Interviewer: The target is a YokE-like PH domain-containing protein from Lachnospiraceae, possibly just one domain of it: MLTEEKLENLILKYDIPYNHNIALARRTTGREWVLPDTLENVKEFEKAEYFYVCFSEQGICIFPALENWNSGEPLVFGWKQITGFEVKKGWFTENDLRLSSGKVRLRLKLVKKMANNSWVRENMIFLDSVNYYRR

The starting binder is a nanobody, numbered sequentially rather than by an antibody scheme: QVQLVESGGGLVQSGDSLRLSCTASGRDFSNYRMGWYRQAPGKRRELVADISSNRVTDYADSVKGRFTISRDNTKDTVYLQMNSLKPEDTAVYYCNAYHWFEKVNYWGKGTQVTVSS

A model of the two together, with the target as the first chain:
Amino acid sequence: MLTEEKLENLILKYDIPYNHNIALARRTTGREWVLPDTLENVKEFEKAEYFYVCFSEQGICIFPALENWNSGEPLVFGWKQITGFEVKKGWFTENDLRLSSGKVRLRLKLVKKMANNSWVRENMIFLDSVNYYRR
Amino acid sequence: QVQLVESGGGLVQSGDSLRLSCTASGRDFSNYRMGWYRQAPGKRRELVADISSNRVTDYADSVKGRFTISRDNTKDTVYLQMNSLKPEDTAVYYCNAYHWFEKVNYWGKGTQVTVSS
């Protein structure tokens, strides 16, 4: 996993300031994703088990949590492009995220805490408090 | 109704410096990635440098150490300081603004930079 500092630097490249606005997520088991046709790094998204999901007033940015991620583009969705967005309470350790944008369909589990990575819990508390910047 | 206006181009000698400016009219670009591209005759347009709204910079290898991109978000202006200019830097330089979430590009009309040996 990237350090919190490296995550801050990553999202600044995409015009997003850091303010505890990055969640850790994993793929929902048994749910097929529908990725954009234009995504060049499909293999990296298909390979990754975990993802960094960055929320902002402008939209959502999703990065595969791969050790050497620096060669491809993240998934980027402006709130105007998002046709469906829902966060529901799931199991004790995770919430369910559903995201759609046109043909794109993503199902994720938002991780509420992770050992040795206190930022995961801290950021989920913050994101709940701002309703994930949901419009 | 968005325009990017470049300025600061001209004819200089090898080793000289120039400073390019690009100002956006009709729009606040504080949330945009700003950049400079260049196109020499017979070549593809190439990235020279870009800068995020949070001032994260990236440079083409051919200009690293010689060129510096900066921005003033209160004036909607991006700058390119070009030092130690070489004849190979001769090109039309274009300003670009890009919004990651709206996926919208804006381009300037370009400014000529000519470096004589």

Where does it sit?

Designer: Its CDR1 and CDR2 loops face the target's helical Leu12 and Lys13 and the loop residue Asp15. CDR3 reaches target Tyr14, Ile16, Gln58, Gln81 and the strand residues Gly59, Val76 and Gly78. All structures and outcomes here are computed, not measured.

Interviewer: Take p.Tyr32Ser + p.Arg33Tyr in CDR1. Binder Tyr32 grazes target Asp15, and Arg33 hydrogen-bonds to the target's Lys13 backbone. Would this mutant improve on the start?

Designer: No, it's a predicted setback, with no reliable pose. Losing the arginine's bond may matter, but the two mutations can't be separated.

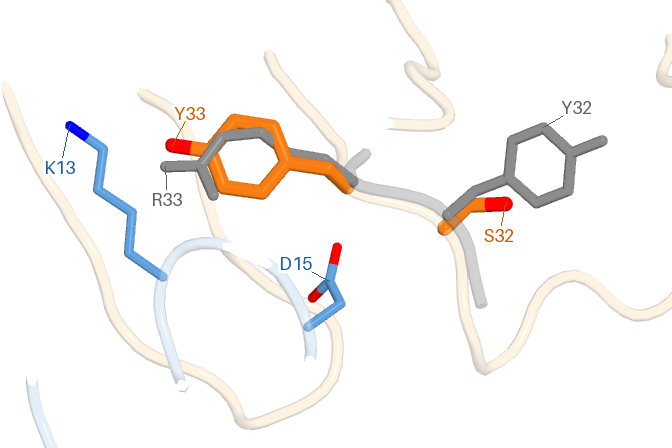
Mutations p.Tyr32Ser + p.Arg33Tyr near target Lys13 and Asp15, with old side chains gray, new ones orange and target residues blue. Each close-up shows one of several predicted models, with close polar atoms joined by dashes; the description keeps to bonds found in a majority of the models.

Interviewer: In CDR3, Trp100 rests on target Tyr14, while Phe101 lies against target Ile16, Gln58, Gly59, Val76 and Gly78. Is p.Trp100Phe + p.Phe101Leu harmful or helpful?

Designer: Very harmful, apparently, and the model can't place the binder with confidence. Both side chains shrink, so hydrophobicity alone may not be enough here.

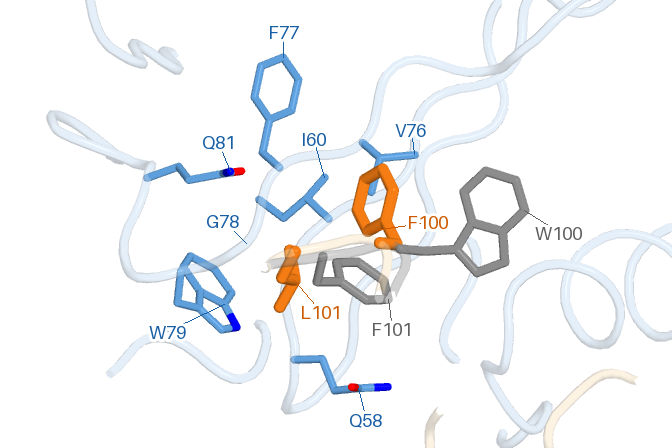
Mutations p.Trp100Phe + p.Phe101Leu, overlaid on the earlier pose, near target Gln58, Val76 and Gly78.

Interviewer: Ser52 in CDR2 bonds to the target's Leu12 backbone and touches Lys13. Does p.Tyr32Asn + p.Ser52Asn leave affinity intact?

Designer: Yes, predicted affinity is about the same. Asn52 bonds to the backbone of both residues and touches target Asp15, while Asn32 has no steady contact and binder Val56 leaves Lys13. Gains and losses may cancel, and the starting sequence remains the working design.

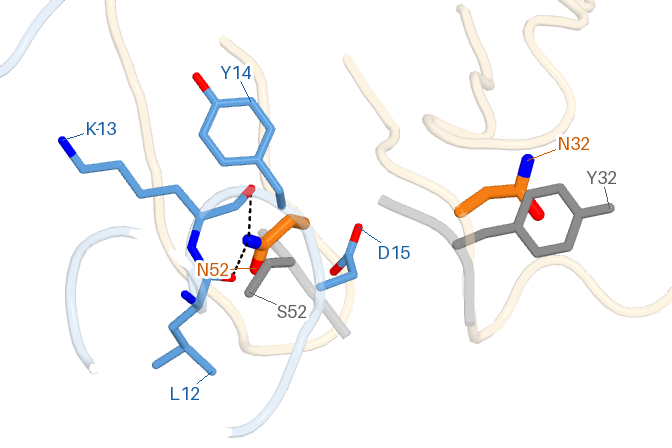
Mutations p.Tyr32Asn + p.Ser52Asn beside target Leu12, Lys13 and Asp15.

Interviewer: Would p.Tyr32Leu + p.Phe101Asn be an improvement? It replaces the tyrosine skimming target Asp15 and the ring lying on Val76.

Designer: No, it's a large predicted setback, without a dependable pose. Tyr32 has just proved replaceable, so I suspect the small, polar Asn101.

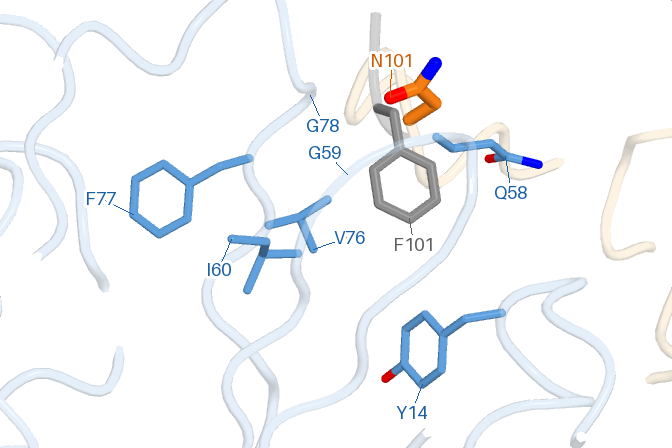
Mutation p.Phe101Asn near target Gln58, Gly59 and Val76.

Interviewer: Like Ser52, Val56 sits against target Leu12 and Lys13. Does p.Ser52Glu + p.Val56Tyr hurt or help?

Designer: It hurts badly in the prediction, and no convincing pose emerges. Two larger residues may crowd the helix, and glutamate cannot donate serine's hydrogen bond.

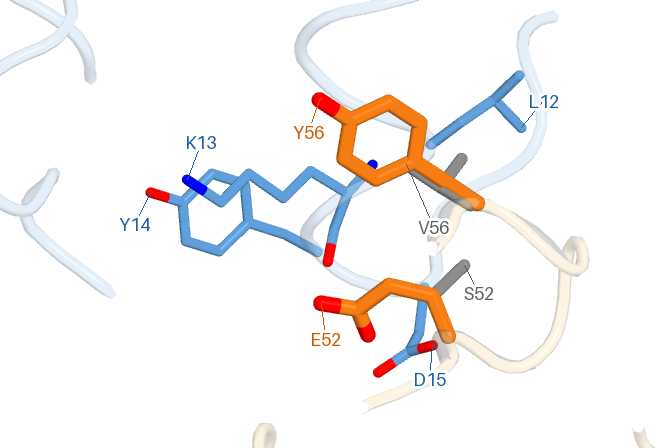
Mutations p.Ser52Glu + p.Val56Tyr, overlaid on the earlier pose, near target Leu12 and Lys13.

Interviewer: Ser53 holds target Asp15 through backbone and side-chain hydrogen bonds. Does affinity survive p.Ser52Tyr + p.Ser53Phe + p.Phe101Asp, which also removes the Leu12 bond and the CDR3 phenyl ring?

Designer: No, predicted affinity drops sharply, and the placement is uncertain. Rings replace small hydrogen-bonding residues and a charge enters a largely nonpolar patch; any of these could be responsible.

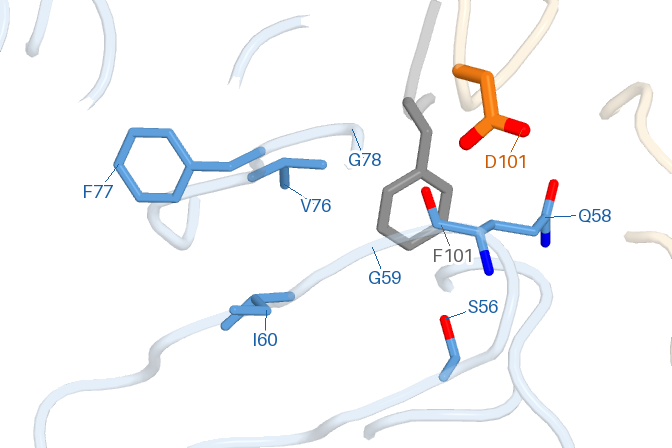
Mutation p.Phe101Asp, overlaid on the earlier pose, near target Gly59, Val76 and Gly78.

Interviewer: Would p.Ser53Asp alone, at that Asp15 contact, beat the working design?

Designer: Yes, it's a predicted improvement and becomes the working design. That is surprising beside another aspartate. Asp53 keeps only the backbone bond, but binder Asn54 gains backbone and side-chain bonds to Asp15, which may more than compensate.

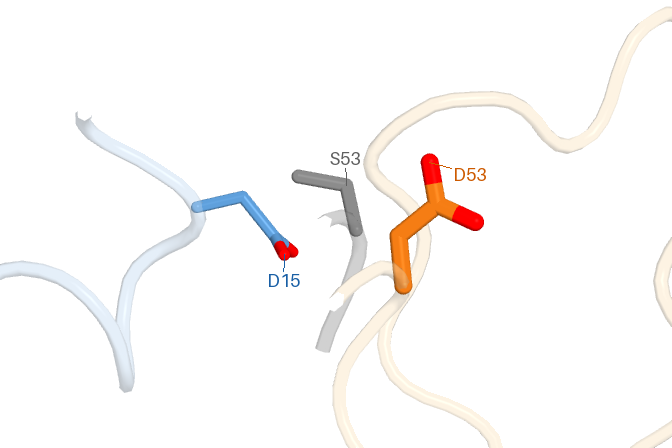
Mutation p.Ser53Asp beside target Asp15.

Interviewer: Now Asn31 touches target Gln58, Asp53 bonds to Asp15, and Phe101 also reaches target Cys61. Is p.Asn31Ser + p.Asp53Asn + p.Phe101Val harmful or helpful?

Designer: Very harmful, apparently, with no trustworthy pose. Valine is probably too short to span the ring's patch, though the other mutations could contribute.

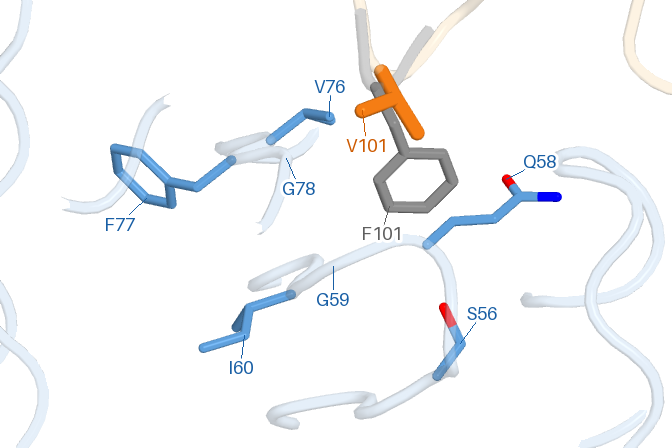
Mutation p.Phe101Val near target Gln58, Gly59 and Val76.

Interviewer: Asn54 touches target Leu12 besides bonding to Asp15, and Phe101 still covers its patch. Does p.Asn54Asp + p.Phe101Leu preserve affinity?

Designer: No, computed affinity falls steeply and the pose is unresolved. Adjacent binder aspartates may repel target Asp15, and leucine lacks the ring's flat surface.

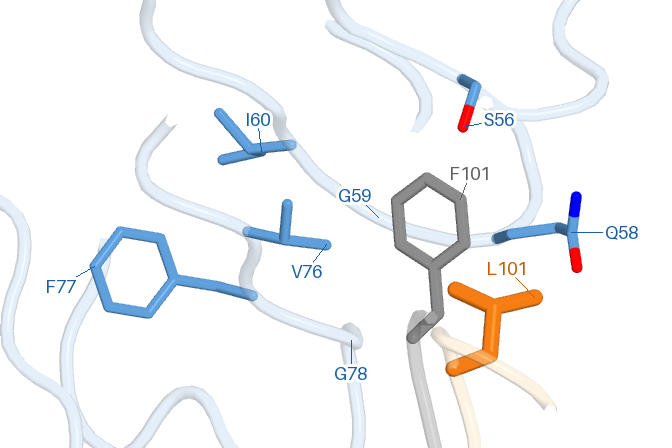
Mutation p.Phe101Leu, overlaid on the earlier pose, near target Gln58, Val76 and Gly78.

Interviewer: Here Arg33 only brushes target Lys13, Asp53 has its backbone bond, and Asn105 has no stable contact. Would p.Arg33Thr + p.Asp53Ser + p.Asn105Ser be a step up?

Designer: Yes, a large predicted improvement, and the new working design. Thr33 and the restored Ser53 each bond to target Asp15 through backbone and side chain. Asn54 trades Asp15 for the target's Leu12 backbone, Ser52 regains its helix contacts, and Ser105 has no steady partner. Two short hydroxyl residues plausibly suit the carboxylate, though no mutation is isolated.

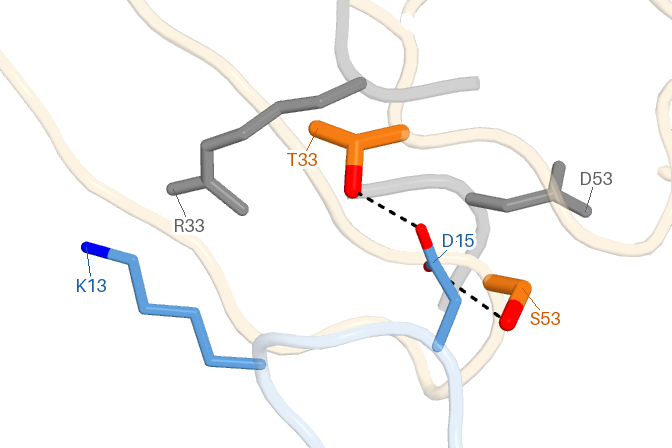
Mutations p.Arg33Thr + p.Asp53Ser near target Lys13 and Asp15.

Interviewer: Asn54 now bonds to the backbone of target Leu12 and Ile16, and Tyr98 in CDR3 grazes Asp15. Is p.Asn54Asp + p.Tyr98Phe damaging or useful?

Designer: Damaging, by the prediction. Phe98 still grazes Asp15, and Asp54 touches Leu12 but loses both bonds. It probably offers nothing in exchange, while bringing negative charge near Asp15.

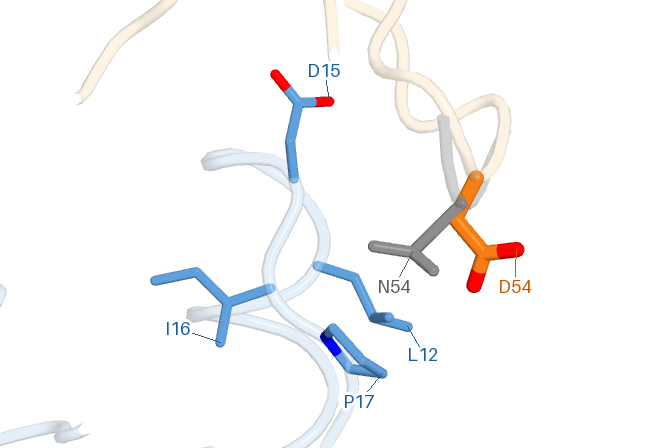
Mutation p.Asn54Asp near target Leu12, Asp15, Ile16 and Pro17.

Interviewer: Does p.Tyr32Arg + p.Asn54Met + p.Phe101Gln keep affinity intact? It changes the light Asp15 contact, those backbone bonds and the ring on Val76.

Designer: No, predicted affinity drops, and the binder docks differently. Met54 meets target Tyr50 and Met114, Gln101 brushes target Lys47, and Arg32 finds no lasting contact. The original pose may depend on the ring.

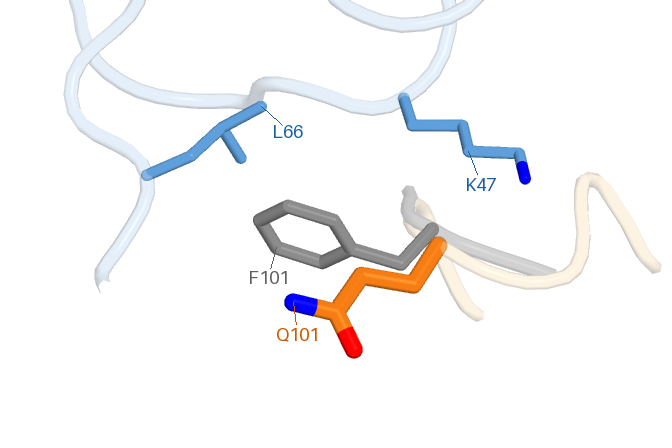
Mutation p.Phe101Gln near target Lys47 and Leu66, with the old binder overlaid on the new pose.

Interviewer: Thr33 bonds to target Asp15 through backbone and side chain. Would p.Thr33His improve things?

Designer: No, it's a large predicted setback. His33 merely skims target Lys13 and Asp15, and binder Asn54 loses its bonds to the target backbone too. This single mutation suggests that threonine's compact hydroxyl helps seat the neighbouring loop as well.

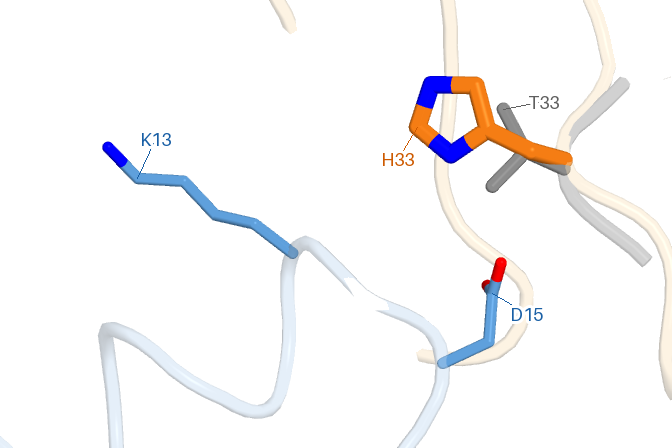
Mutation p.Thr33His near target Lys13 and Asp15.

Interviewer: Ser53 grips the same aspartate. Is p.Ser53Arg harmful or helpful?

Designer: Very harmful, apparently, despite the complementary charge. Arg53 keeps the backbone bond and touches Asp15 but forms no salt bridge. Thr33 loses its Asp15 bonds and Ser52 its Leu12 bond, although binder Lys103 gains packing against target Val76. Since serine and aspartate both fit here, arginine's length is the likely problem.

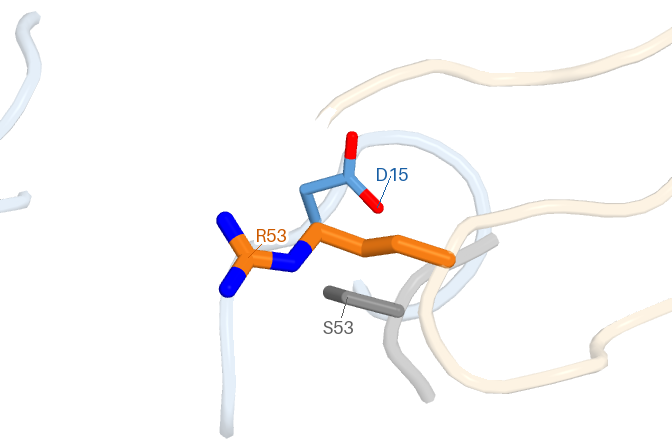
Mutation p.Ser53Arg beside target Asp15.

Interviewer: Ser52 bonds to target Leu12, and binder Asp58 lightly touches target Lys13. Does p.Ser52Asp + p.Asp58Ser maintain affinity?

Designer: No, expected affinity drops greatly, with no credible pose. Unlike serine or asparagine, aspartate can't donate to a backbone carbonyl, though losing Asp58 may also count.

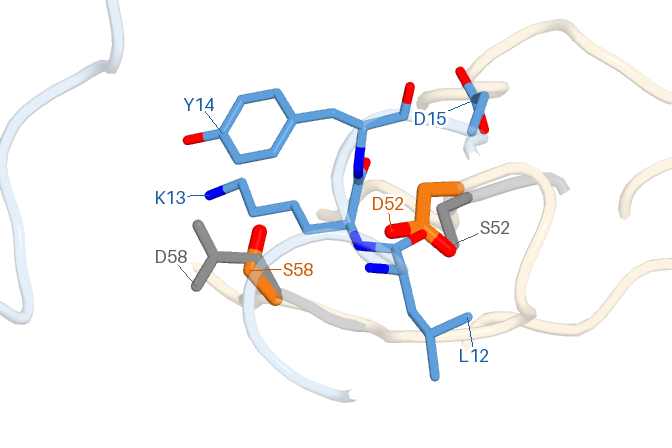
Mutations p.Ser52Asp + p.Asp58Ser, overlaid on the earlier pose, near target Leu12 and Lys13.

Interviewer: Asn54 has its bonds to target Leu12 and Ile16, while Arg55 makes no consistent contact. Would p.Asn54Phe + p.Arg55Gly beat the working design?

Designer: Yes, it's a predicted improvement and is carried forward. Phe54 gives up those bonds but spreads across target Leu12, Asp15, Ile16 and Pro17, while Ser53 loses some packing against Asp15. Covering that mostly nonpolar surface probably repays the loss. Gly55 has no steady contact, but might ease the turn.

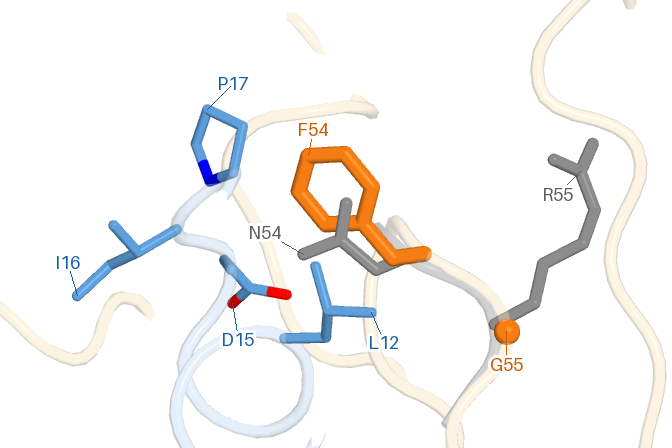
Mutations p.Asn54Phe + p.Arg55Gly near target Leu12, Asp15, Ile16 and Pro17.

Interviewer: Ser52 holds target Leu12, Ser53 holds Asp15, and Tyr98 grazes Asp15. Does p.Ser52Asn + p.Ser53Gly + p.Tyr98Phe hurt or help?

Designer: It hurts badly in the model. Asn52 bonds to the target's Leu12 and Lys13 backbone, but Gly53 retains only its backbone bond and Phe98 loses contact. Thr33 loses its backbone bond to Asp15, Phe54 leaves Ile16 and Val56 leaves Lys13. Asn52 was tolerated earlier, so the missing hydroxyl at 53 is one suspect.

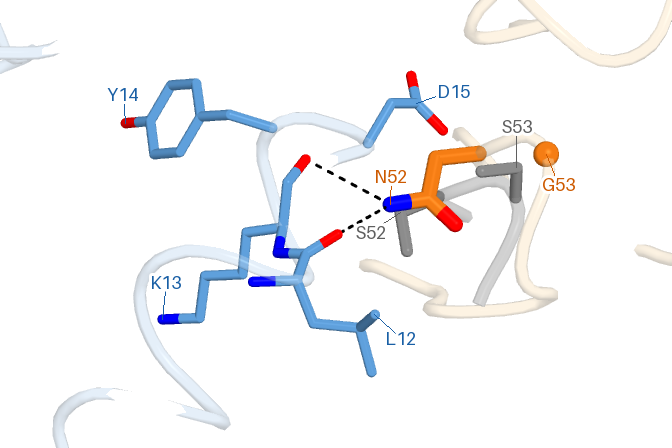
Mutations p.Ser52Asn + p.Ser53Gly near target Leu12, Lys13 and Asp15.

Interviewer: Does p.Ser52Asn + p.Ser53Lys + p.Trp100Lys leave affinity intact? It replaces both those serines and the tryptophan on target Tyr14.

Designer: No, predicted affinity falls a long way. Lys100 still touches Tyr14, bonds to the Lys13 backbone and forms a salt bridge with Asp15, and Asn52 bonds to Leu12 and Asp15. But Lys53 only touches Asp15, and Thr33 loses its backbone bond. The new contacts seemingly can't replace the close hydroxyl network and the indole.

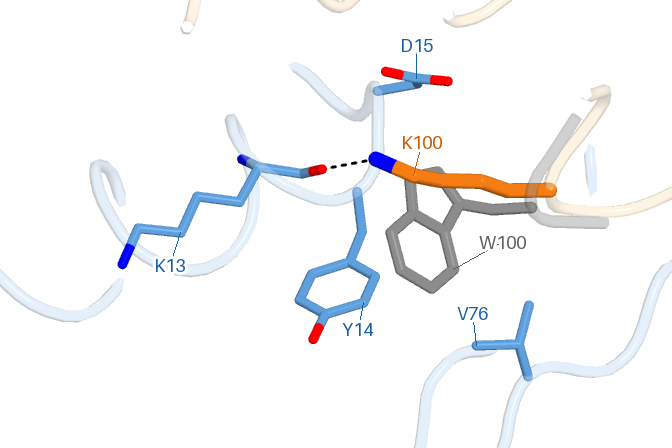
Mutation p.Trp100Lys near target Lys13, Tyr14, Asp15 and Val76.

Interviewer: Which design comes out best overall?

Designer: The one carrying p.Arg33Thr + p.Asn54Phe + p.Arg55Gly + p.Asn105Ser, predicted with a confident interface to be far better than the start: QVQLVESGGGLVQSGDSLRLSCTASGRDFSNYTMGWYRQAPGKRRELVADISSFGVTDYADSVKGRFTISRDNTKDTVYLQMNSLKPEDTAVYYCNAYHWFEKVSYWGKGTQVTVSS

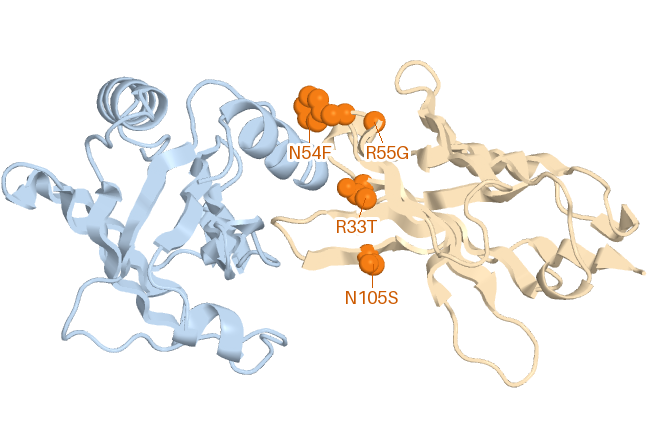
The whole final complex, with the target pale blue, the binder pale orange and side chains differing from the start as orange spheres.

Interviewer: So what does this target want from a binder?

Designer: The predictions favor short hydroxyl residues, Thr33 and Ser53, around target Asp15, and a small hydrogen-bond donor at binder position 52 for the Leu12 backbone. They favor Phe54 over target Leu12, Ile16 and Pro17, with Val56 against the helix. In CDR3, they keep Trp100 on target Tyr14 and Phe101 across Ile16, Gln58 to Cys61, Val76 and Gly78, flanked by His99 bonding to Gln58 and Lys103 to the Val76 backbone.

They disfavor bulky residues at 33 and 53, even positive ones, and acidic residues at 52 and 54. Every mutant lacking Phe101 is predicted to be worse, though each carries other mutations too. The general preference is for compact hydrogen-bonding side chains at the aspartate, with aromatic rings on either side.